# Exploring mutations in a minibinder against a bacterial ester cyclase

The target is a bacterial ester cyclase, or possibly one domain of it.

Target sequence: MAIALTLVTGCKKAEPPLDTAKLREFASDYAAAWSSQNPERVAARFTPAGSLAVNDGEPAIGREAIAAKVKQVMTDFPDLSLKMDELSFFKGDIDFHWTLSGRNTGPGGTGKAVKFSGYEEWTLAPDGLLATVNRYYDEDDYQHQLAVGVVRTR

Starting binder sequence: MVKIRLEDIEDLPTSVRIRAKRARKNGDKPIVFKYNGKYYFALKDGKVIIVDDIDEELLKEFIEVFPPLIELGRSAKDFLREFLELLEKAER

Co-folded model of the target and the binder:
């Protein structure tokens, strides 16, 4: 039965053709949308059935759910800014690295400034919009900054 | 000429460190990722090997041939030895 071990090729993902310049422009616009105080601008970067999940939490599915999740962040940080640090492509992985800053001056907030970095794993739909985004950052560092303000990193 | 560095995962910039720790947890995929033009191999002993100045297609072929070696959490020294042996074969 050695021939029954024919190469298993079913797990290989098809990579879409990538125009890296266009994808970097898209990523720049995505960061600008997060910095726009307009949650619908962020949601518009996703397909209608797209999803956003944070730290392996329950995903927000669809533009309405995504906009609501983004709106909560923008409400918590009325001066929210998100900067693109790097966009990387390798073996079908699209990694978007970011730094987020703002003051927690929204209702019920601590009043403290935060500045922290993380990354997102992206999957694109054939039309070039986001099908999935998985966002990762250090939750403990974030909570600590909410309590005491930006932590000096050097 | 290919450049190789060894770093502690905790000394990486924050988002890169988080990405490296995620690479370690992905059982179905190589424990390697790209950042700022360099390739990071996140080892189970908390070390990261950073490879620069390598042809990306050659690196991809290396990764496809040795996923079990990468997945087994070998020491940085063992990984470097095997990786360098493959580079010598590819240059010949």
């Amino acid at each position: 039965m050695a021939i029954a071990l024919t190469l298993v090729t079913g797990c290989k993902k098809a990579e879409p053709p990538l125009d890296t310049a266009k994808l970097r422009e898209f990523a720049s616009d995505y960061a600008a949308a997060w910095s726009s105080q307009n949650p619908e601008r962020v949601a518009a970067r996703f397909t209608p059935a797209g999803s956003l999940a944070v730290n392996d939490g329950e995903p927000a599915i669809g533009r309405e759910a995504i906009a609501a999740k983004v709106k909560q962040v923008m409400t918590d940080f009325p001066d929210l800014s998100l900067k693109m640090d790097e966009l990387s492509f390798f073996k079908g992985d699209i990694d978007f690295h970011w730094t987020l800053s703002g003051r927690n001056t929204g209702p019920g907030g601590t009043g403290k400034a935060v500045k922290f970095s993380g990354y997102e794993e992206w999957t694109l739909a054939p039309d070039g919009l986001l099908a999935t985004v998985n966002r990762y950052y250090d939750e403990d560092d974030y909570q600590h900054q909410l309590a005491v303000g930006v932590v000096r990193t050097r | 000429m290919v450049k190789i560095r060894l770093e502690d995962i905790e000394d990486l910039p924050t988002s890169v460190r988080i990405r490296a720790k995620r690479a370690r947890k992905n059982g179905d995929k190589p424990i390697v990722f790209k950042y700022n033009g360099k390739y990071y191999f996140a080892l189970k002993d908390g070390k990261v090997i950073i490879v620069d100045d390598i042809d990306e297609e050659l690196l991809k072929e290396f990764i496809e041939v040795f996923p079990p070696l990468i997945e087994l959490g070998r020491s940085a020294k063992d990984f470097l030895r095997e990786f360098l042996e493959l580079l010598e074969k590819a240059e010949r």

All structures and mutational effects described here come from computational predictions, and none has been measured.

## Trial 1: I18A/K34H

The double mutation I18A/K34H is predicted to be strongly deleterious. In the binder's first helix, Ile18 packs against the target's Tyr119, Tyr136 and Tyr137, whereas the much smaller alanine reaches only Tyr119. In the binder's second strand, His34 keeps the backbone hydrogen bond to target Ser88 but loses the packing that Lys34 had against target Phe90.

Binder Glu56 and Lys60 also come away from Phe90, and Lys60 from target Lys91. Poorer coverage of both aromatic patches probably explains the result, though the two mutations cannot be weighed separately.

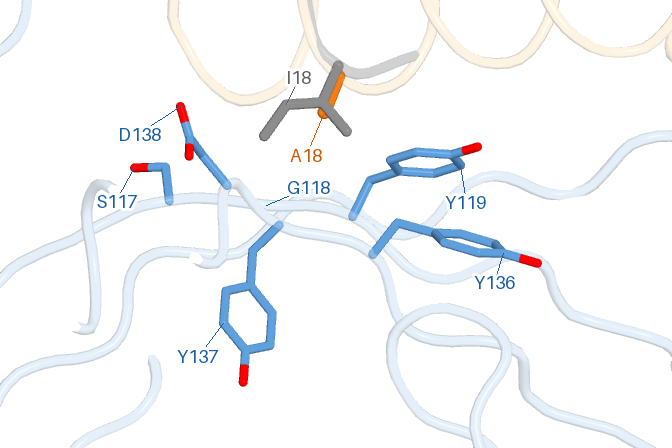
The I18A site, with the old side chain in gray, the new one in orange and target residues, including Tyr119, Tyr136 and Tyr137, in blue. The close-ups each come from a single predicted structure, whose polar contacts are dashed; some don't hold up in repeat predictions, and the text doesn't count them.

## Trial 2: K34R/Y35I/I63N

With K34R/Y35I/I63N, predicted affinity decreases sharply. The variant cannot be placed reliably on the target, so only the original contacts offer clues. Binder Lys34 lies against target Phe90, its strand neighbor Tyr35 against target Glu86 and His97, and Ile63, in the second helix, against target Phe90 and Lys91. Arginine keeps the charge at position 34, but losing an aromatic ring at 35 and a hydrophobic side chain at 63 may remove too much packing surface.

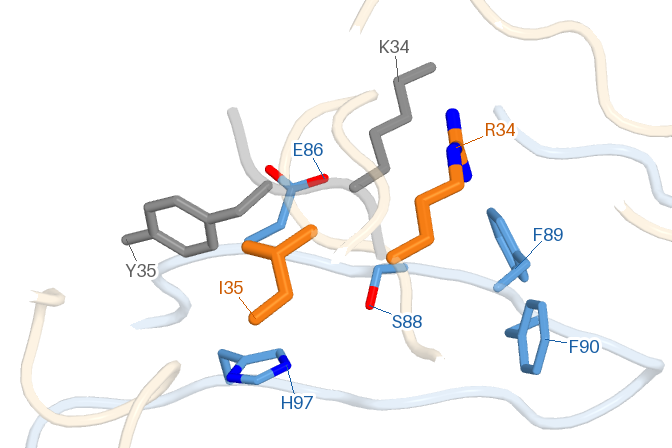
K34R and Y35I beside target Glu86, Ser88, Phe89, Phe90 and His97.

## Trial 3: V32I/F33E/Y35L

The V32I/F33E/Y35L variant is expected to be a much weaker binder. All three positions lie in the binder's second strand, where little seems to change: Ile32 still meets target Phe90, and Leu35 still meets target Glu86 and His97. Glu33, like the phenylalanine before it, only grazes the target, although it brings a negative charge near target Asp95.

The larger differences are in the binder's first helix. Ser15 loses its hydrogen bond to target His97 and its packing against His97 and Ser117. New contacts from Ser15 and Arg22 to target Tyr119, and a salt bridge from Arg19 to target Glu121, apparently do not compensate. Mutations in a strand can thus disturb a different part of the interface.

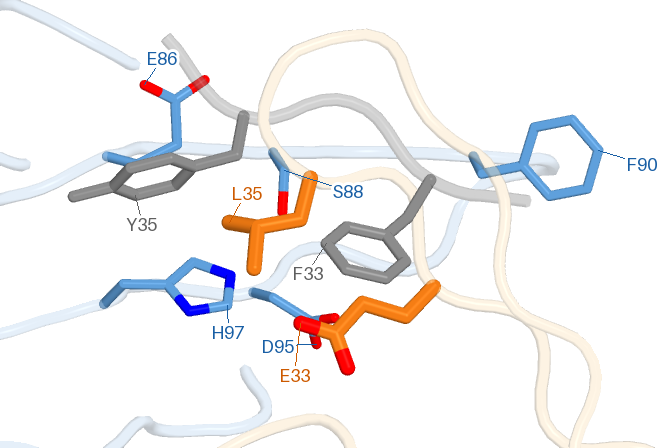
Y35L and F33E with target Glu86, Ser88, Phe90, Asp95 and His97.

## Trial 4: S15A/E64L

Introducing S15A/E64L is predicted to destabilize the complex considerably. Binder Ser15 hydrogen-bonds to target His97 and fits against His97, Ser117 and Gly118. Alanine lacks the hydroxyl and only brushes His97 and Ser117. In the binder's second helix, Leu64 gives up the salt bridge between Glu64 and target Lys91 and finds no lasting contact. Either loss of a polar interaction could contribute.

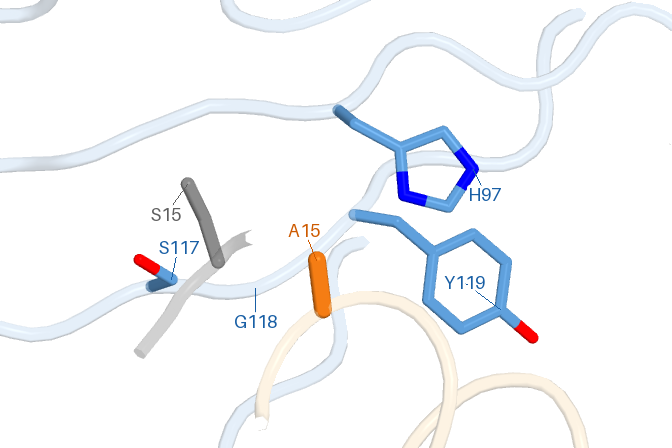
S15A next to target His97, Ser117, Gly118 and Tyr119.

## Trial 5: S15R/V16L/R22A

The combination S15R/V16L/R22A is expected to reduce affinity greatly. All three mutations fall in the binder's first helix, and no dependable binding mode emerges. Arginine is plausibly too large for the spot that Ser15 occupies against target His97, while Val16 has only a glancing contact with that histidine to lose. Alanine at 22 can reproduce neither Arg22's packing against target Tyr119 and Tyr136 nor its polar bonds to target Asp56 and Tyr136.

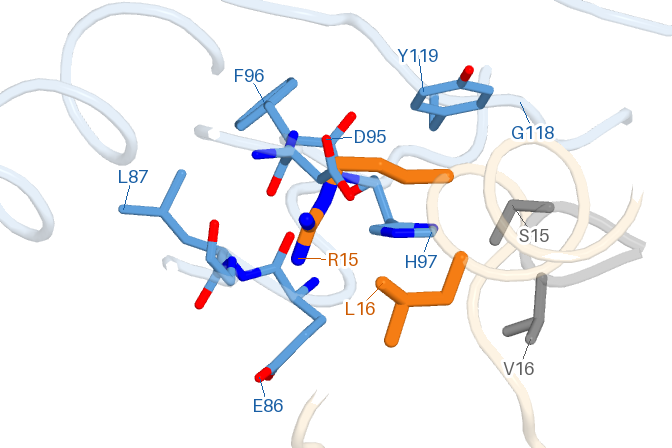
S15R and V16L, with the variant overlaid on the earlier design's pose, near target residues including Asp95, His97, Gly118 and Tyr119.

## Trial 6: R19Y/K29P

Predicted affinity decreases steeply with R19Y/K29P. Again the complex is too uncertain for new contacts to be read. Binder Arg19 forms salt bridges from the first helix to target Asp93 and Asp95 and packs on Asp95 and Tyr119. A neutral tyrosine cannot balance those acids. Binder Lys29 sits in a loop with no persistent target contact, but proline could restrict that loop's shape, so Arg19 is only the likelier explanation.

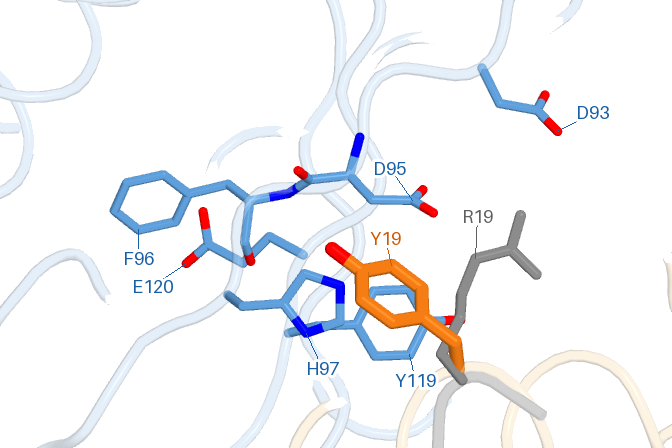
R19Y, with the variant superimposed on the earlier design's pose, near target residues including Asp93, Asp95, His97 and Tyr119.

## Trial 7: I18V/R19E/I63Y

I18V/R19E/I63Y is predicted to be deleterious. Binder Val18 still touches all the target tyrosines that isoleucine did. Glu19 keeps contact with target Tyr119 and gains a hydrogen bond to target His97, but it loses the salt bridges and places a negative charge beside target Asp95. Together with trial 6, this suggests that the acidic patch prefers a positive partner.

Binder Tyr63 retains target Lys91 but not Phe90, and binder Arg22 no longer packs on Tyr119, so the charge reversal may not be the only cause.

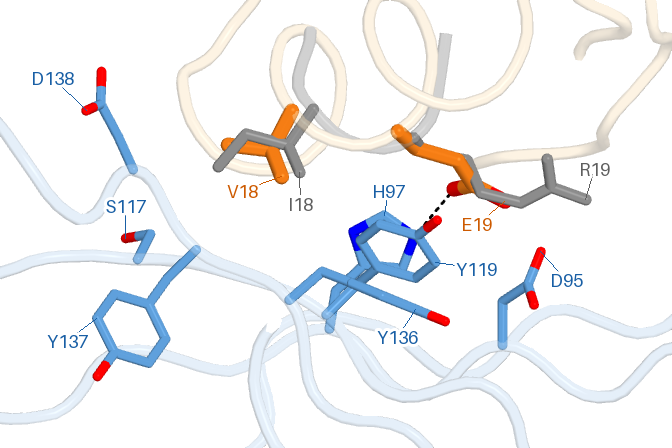
I18V and R19E among target residues including Asp95, His97, Tyr119, Tyr136 and Tyr137.

## Trial 8: P30N/F33L/E64A

The mutations P30N/F33L/E64A are predicted to be neutral. In a binder loop, Asn30 comes just within reach of target Lys91, while Leu33 drops the marginal contacts of Phe33. Ala64 cannot form the salt bridge to Lys91, and binder Ser15 stops packing on target Ser117, both without apparent cost.

The Glu64 bridge therefore looks dispensable, as solvent-exposed ion pairs often are. That makes S15A the more probable source of the loss in trial 4. The starting sequence remains the best design so far.

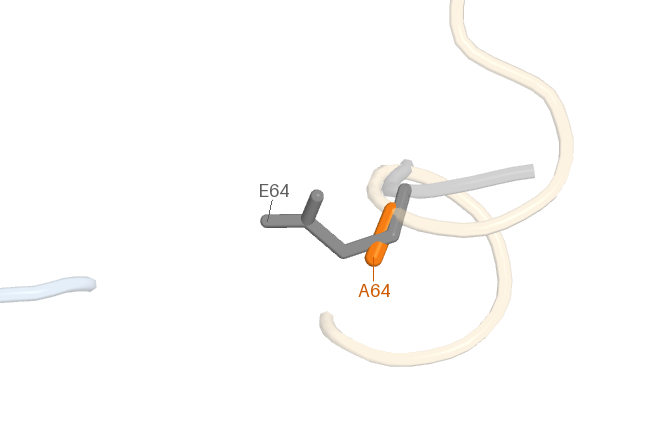
E64A, with the old binder overlaid on the new pose and no target residue near enough to draw.

## Trial 9: E56V/E64D

A weaker binder is expected from E56V/E64D. Both positions are in the binder's second helix. Glu56 rests against target Phe90, probably through the nonpolar part of its side chain, and the shorter valine makes no lasting contact. Asp64 keeps its charge but no longer pairs with target Lys91. Since trial 8 tolerates losing that pair, position 56 is the likelier cause, although both new residues also favor helices less than glutamate does.

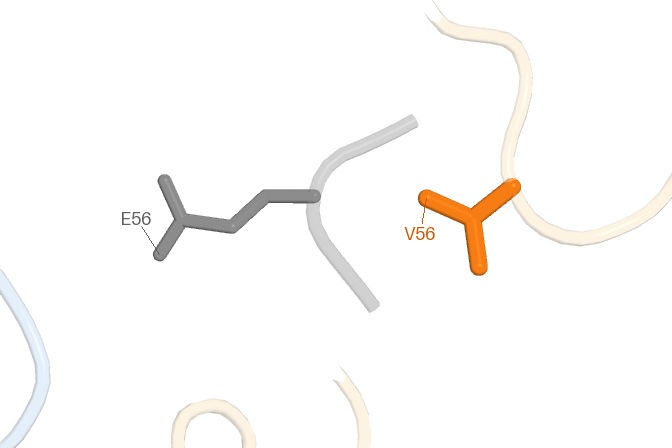
E56V, with the old binder superimposed on the new pose and no target residue close enough to show.

## Trial 10: F33Q/Y35N

F33Q/Y35N is predicted to destabilize the complex severely. The variant has no well-defined position on the target. Binder Phe33 contributes little directly, whereas Tyr35 covers target Glu86 and His97, which a small asparagine would struggle to do. Two polar replacements might also unsettle the strand itself. Isoleucine, leucine and asparagine at 35 all appear in variants with large predicted losses, which suggests that the ring matters, though it is never changed alone.

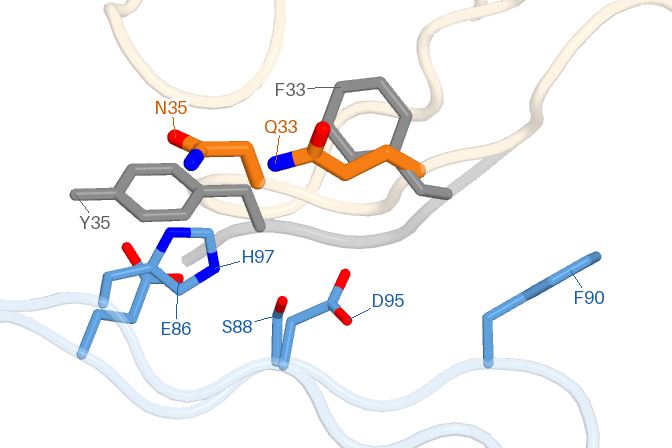
Y35N and F33Q facing target Glu86, Ser88, Phe90, Asp95 and His97.

## Trial 11: M1G/P30K/P68E

With M1G/P30K/P68E, predicted affinity increases. Binder positions 1 and 68 lie in loops and make no sustained target contact before or after mutation. Pro30 makes none either, but Lys30 reaches target Asp93, packing against it and forming a salt bridge.

An extra positive charge beside this acidic patch is the most direct explanation, although removing the prolines could also help the loops adjust. This variant becomes the best design so far, and all three mutations are carried forward.

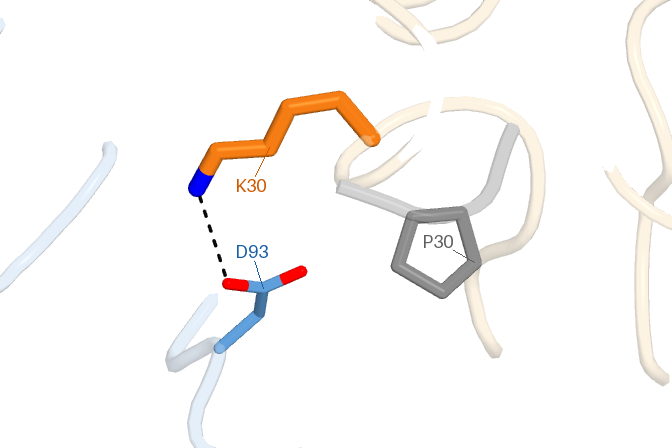
P30K and target Asp93, with the old binder overlaid on the new pose.

## Trial 12: R22Q/A42T

Adding R22Q/A42T is expected to enhance affinity. Binder Gln22 preserves the packing against target Tyr119 and Tyr136, but gives up arginine's salt bridge to target Asp56 and its hydrogen bond to Tyr136. Position 42, in the binder's third strand, stays off the interface.

The binder shifts on the target, and Lys30 loses its bridge to Asp93. In the resulting complex, Lys30 pairs with target Glu121 and binder Lys25 with target Asp56. The rearrangement may give a better overall fit, but the contacts at the mutated positions do not explain the gain. Both mutations are kept in the best design so far.

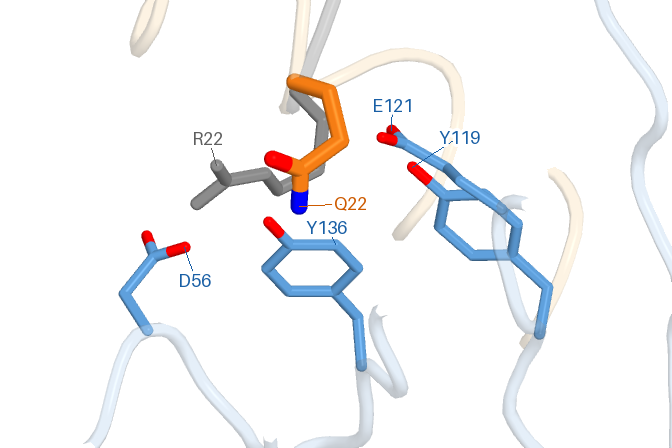
R22Q with target Asp56, Tyr119, Glu121 and Tyr136.

## Trial 13: T14E/N36A/K89L

T14E/N36A/K89L leaves predicted affinity essentially unchanged. In the binder's first helix, Thr14 touches target Ser117. Glu14 keeps that contact, adds packing against target Phe116 and hydrogen-bonds to the Ser117 backbone, but it also approaches the like-charged target Asp141.

In a binder loop, Ala36 loses the backbone hydrogen bond from Asn36 to target Glu86, and binder Ile63 slips off target Lys91. Position 89, in the binder's third helix, has no steady partner on the target. Gains and losses may cancel, and the mutations are not adopted.

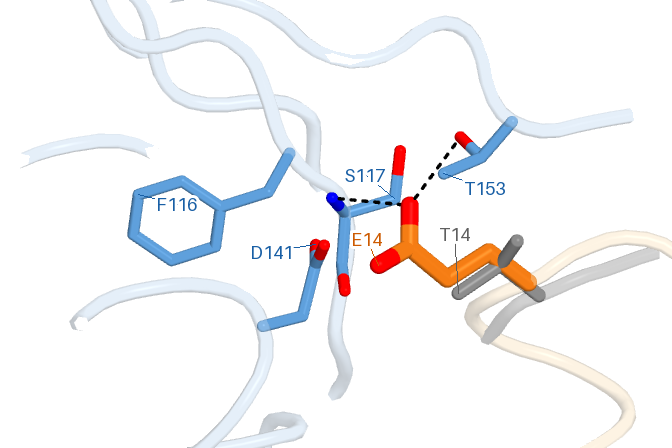
T14E near target Phe116, Ser117, Asp141 and Thr153.

## Trial 14: N26K/K89L

The pair N26K/K89L is expected to reduce affinity. Binder Asn26, in the first helix, has no regular contact, while Lys26 forms a salt bridge to target Glu121 and a hydrogen bond to target Tyr136. Leu89 remains away from the interface.

The binder moves, however. Its Lys30 returns to target Asp93 and its Ile63 to target Phe90, but Glu56 and Lys60 leave Phe90, and Lys60 also leaves target Lys91, as in trial 1. The new polar bonds seem to come at the expense of more valuable packing.

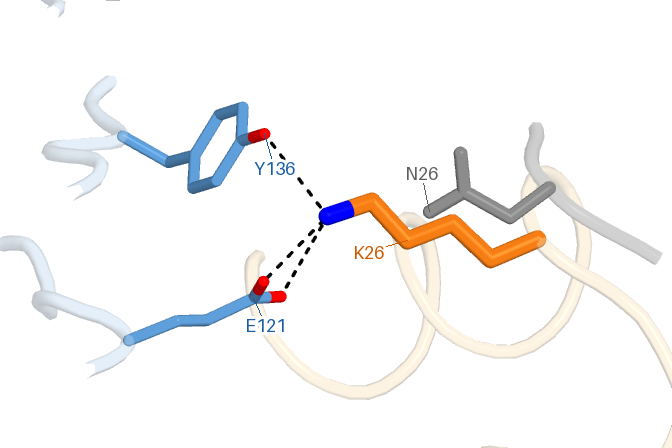
N26K with target Glu121 and Tyr136.

## Trial 15: T14E/N36A

The T14E/N36A variant is predicted to be neutral. As in trial 13, binder Glu14 engages target Phe116 and Ser117 while sitting near target Asp141, and Ala36 only skims target Glu86 and Ser88. Binder Leu59 loses contact with target Phe90, and Ile63 with target Lys91, so these mutations are again not kept.

Trials 13 and 15 differ only by K89L, which therefore appears to matter little. That points to N26K as the probable cause of the loss in trial 14.

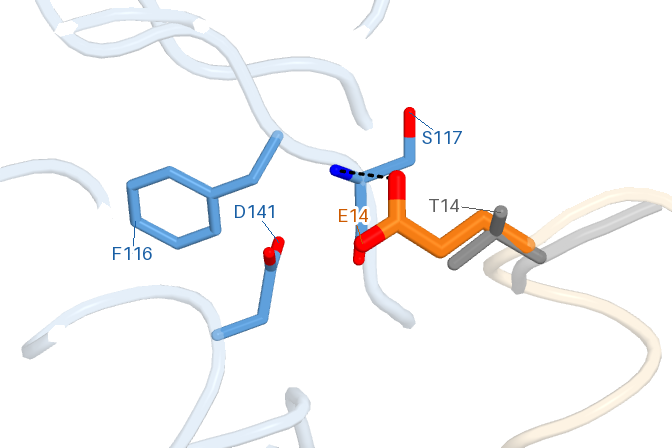
T14E beside target Phe116, Ser117 and Asp141.

## The final design

The best design overall comes from trial 12 and carries M1G/R22Q/P30K/A42T/P68E. It is expected to be a stronger binder than the starting sequence, and its interface is predicted with confidence.

Final binder sequence: GVKIRLEDIEDLPTSVRIRAKQARKNGDKKIVFKYNGKYYFTLKDGKVIIVDDIDEELLKEFIEVFPELIELGRSAKDFLREFLELLEKAER

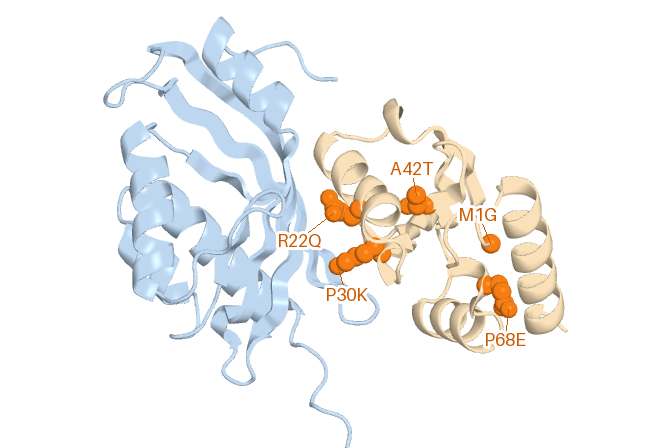
The final complex, with the target in pale blue, the binder in pale orange and the side chains that differ from the start as orange spheres.

## What this target wants from a binder

The predictions favor covering two aromatic patches on the target, though the role of each residue is inferred from combined mutations. The patch formed by Tyr119, Tyr136 and Tyr137 suits a branched hydrophobic residue such as isoleucine at binder position 18, and a side chain long enough to pack, such as glutamine, at 22. Target Phe90 is covered by binder Val32, Lys34, Tyr39, Glu56, Leu59 and Lys60, with Ile63 against the adjacent Lys91. Around target His97, the predictions favor a small hydroxyl-bearing residue at binder position 15 and a tyrosine at 35.

The target's acidic residues suit positive partners: binder Arg19 for Asp93 and Asp95, Lys25 for Asp56 and Lys30 for Glu121. The predictions argue against shrinking position 18 to alanine, replacing Ser15 or Tyr35, and removing or reversing the charge at 19. They also caution against adding a salt bridge if it draws the binder's second helix away from Phe90.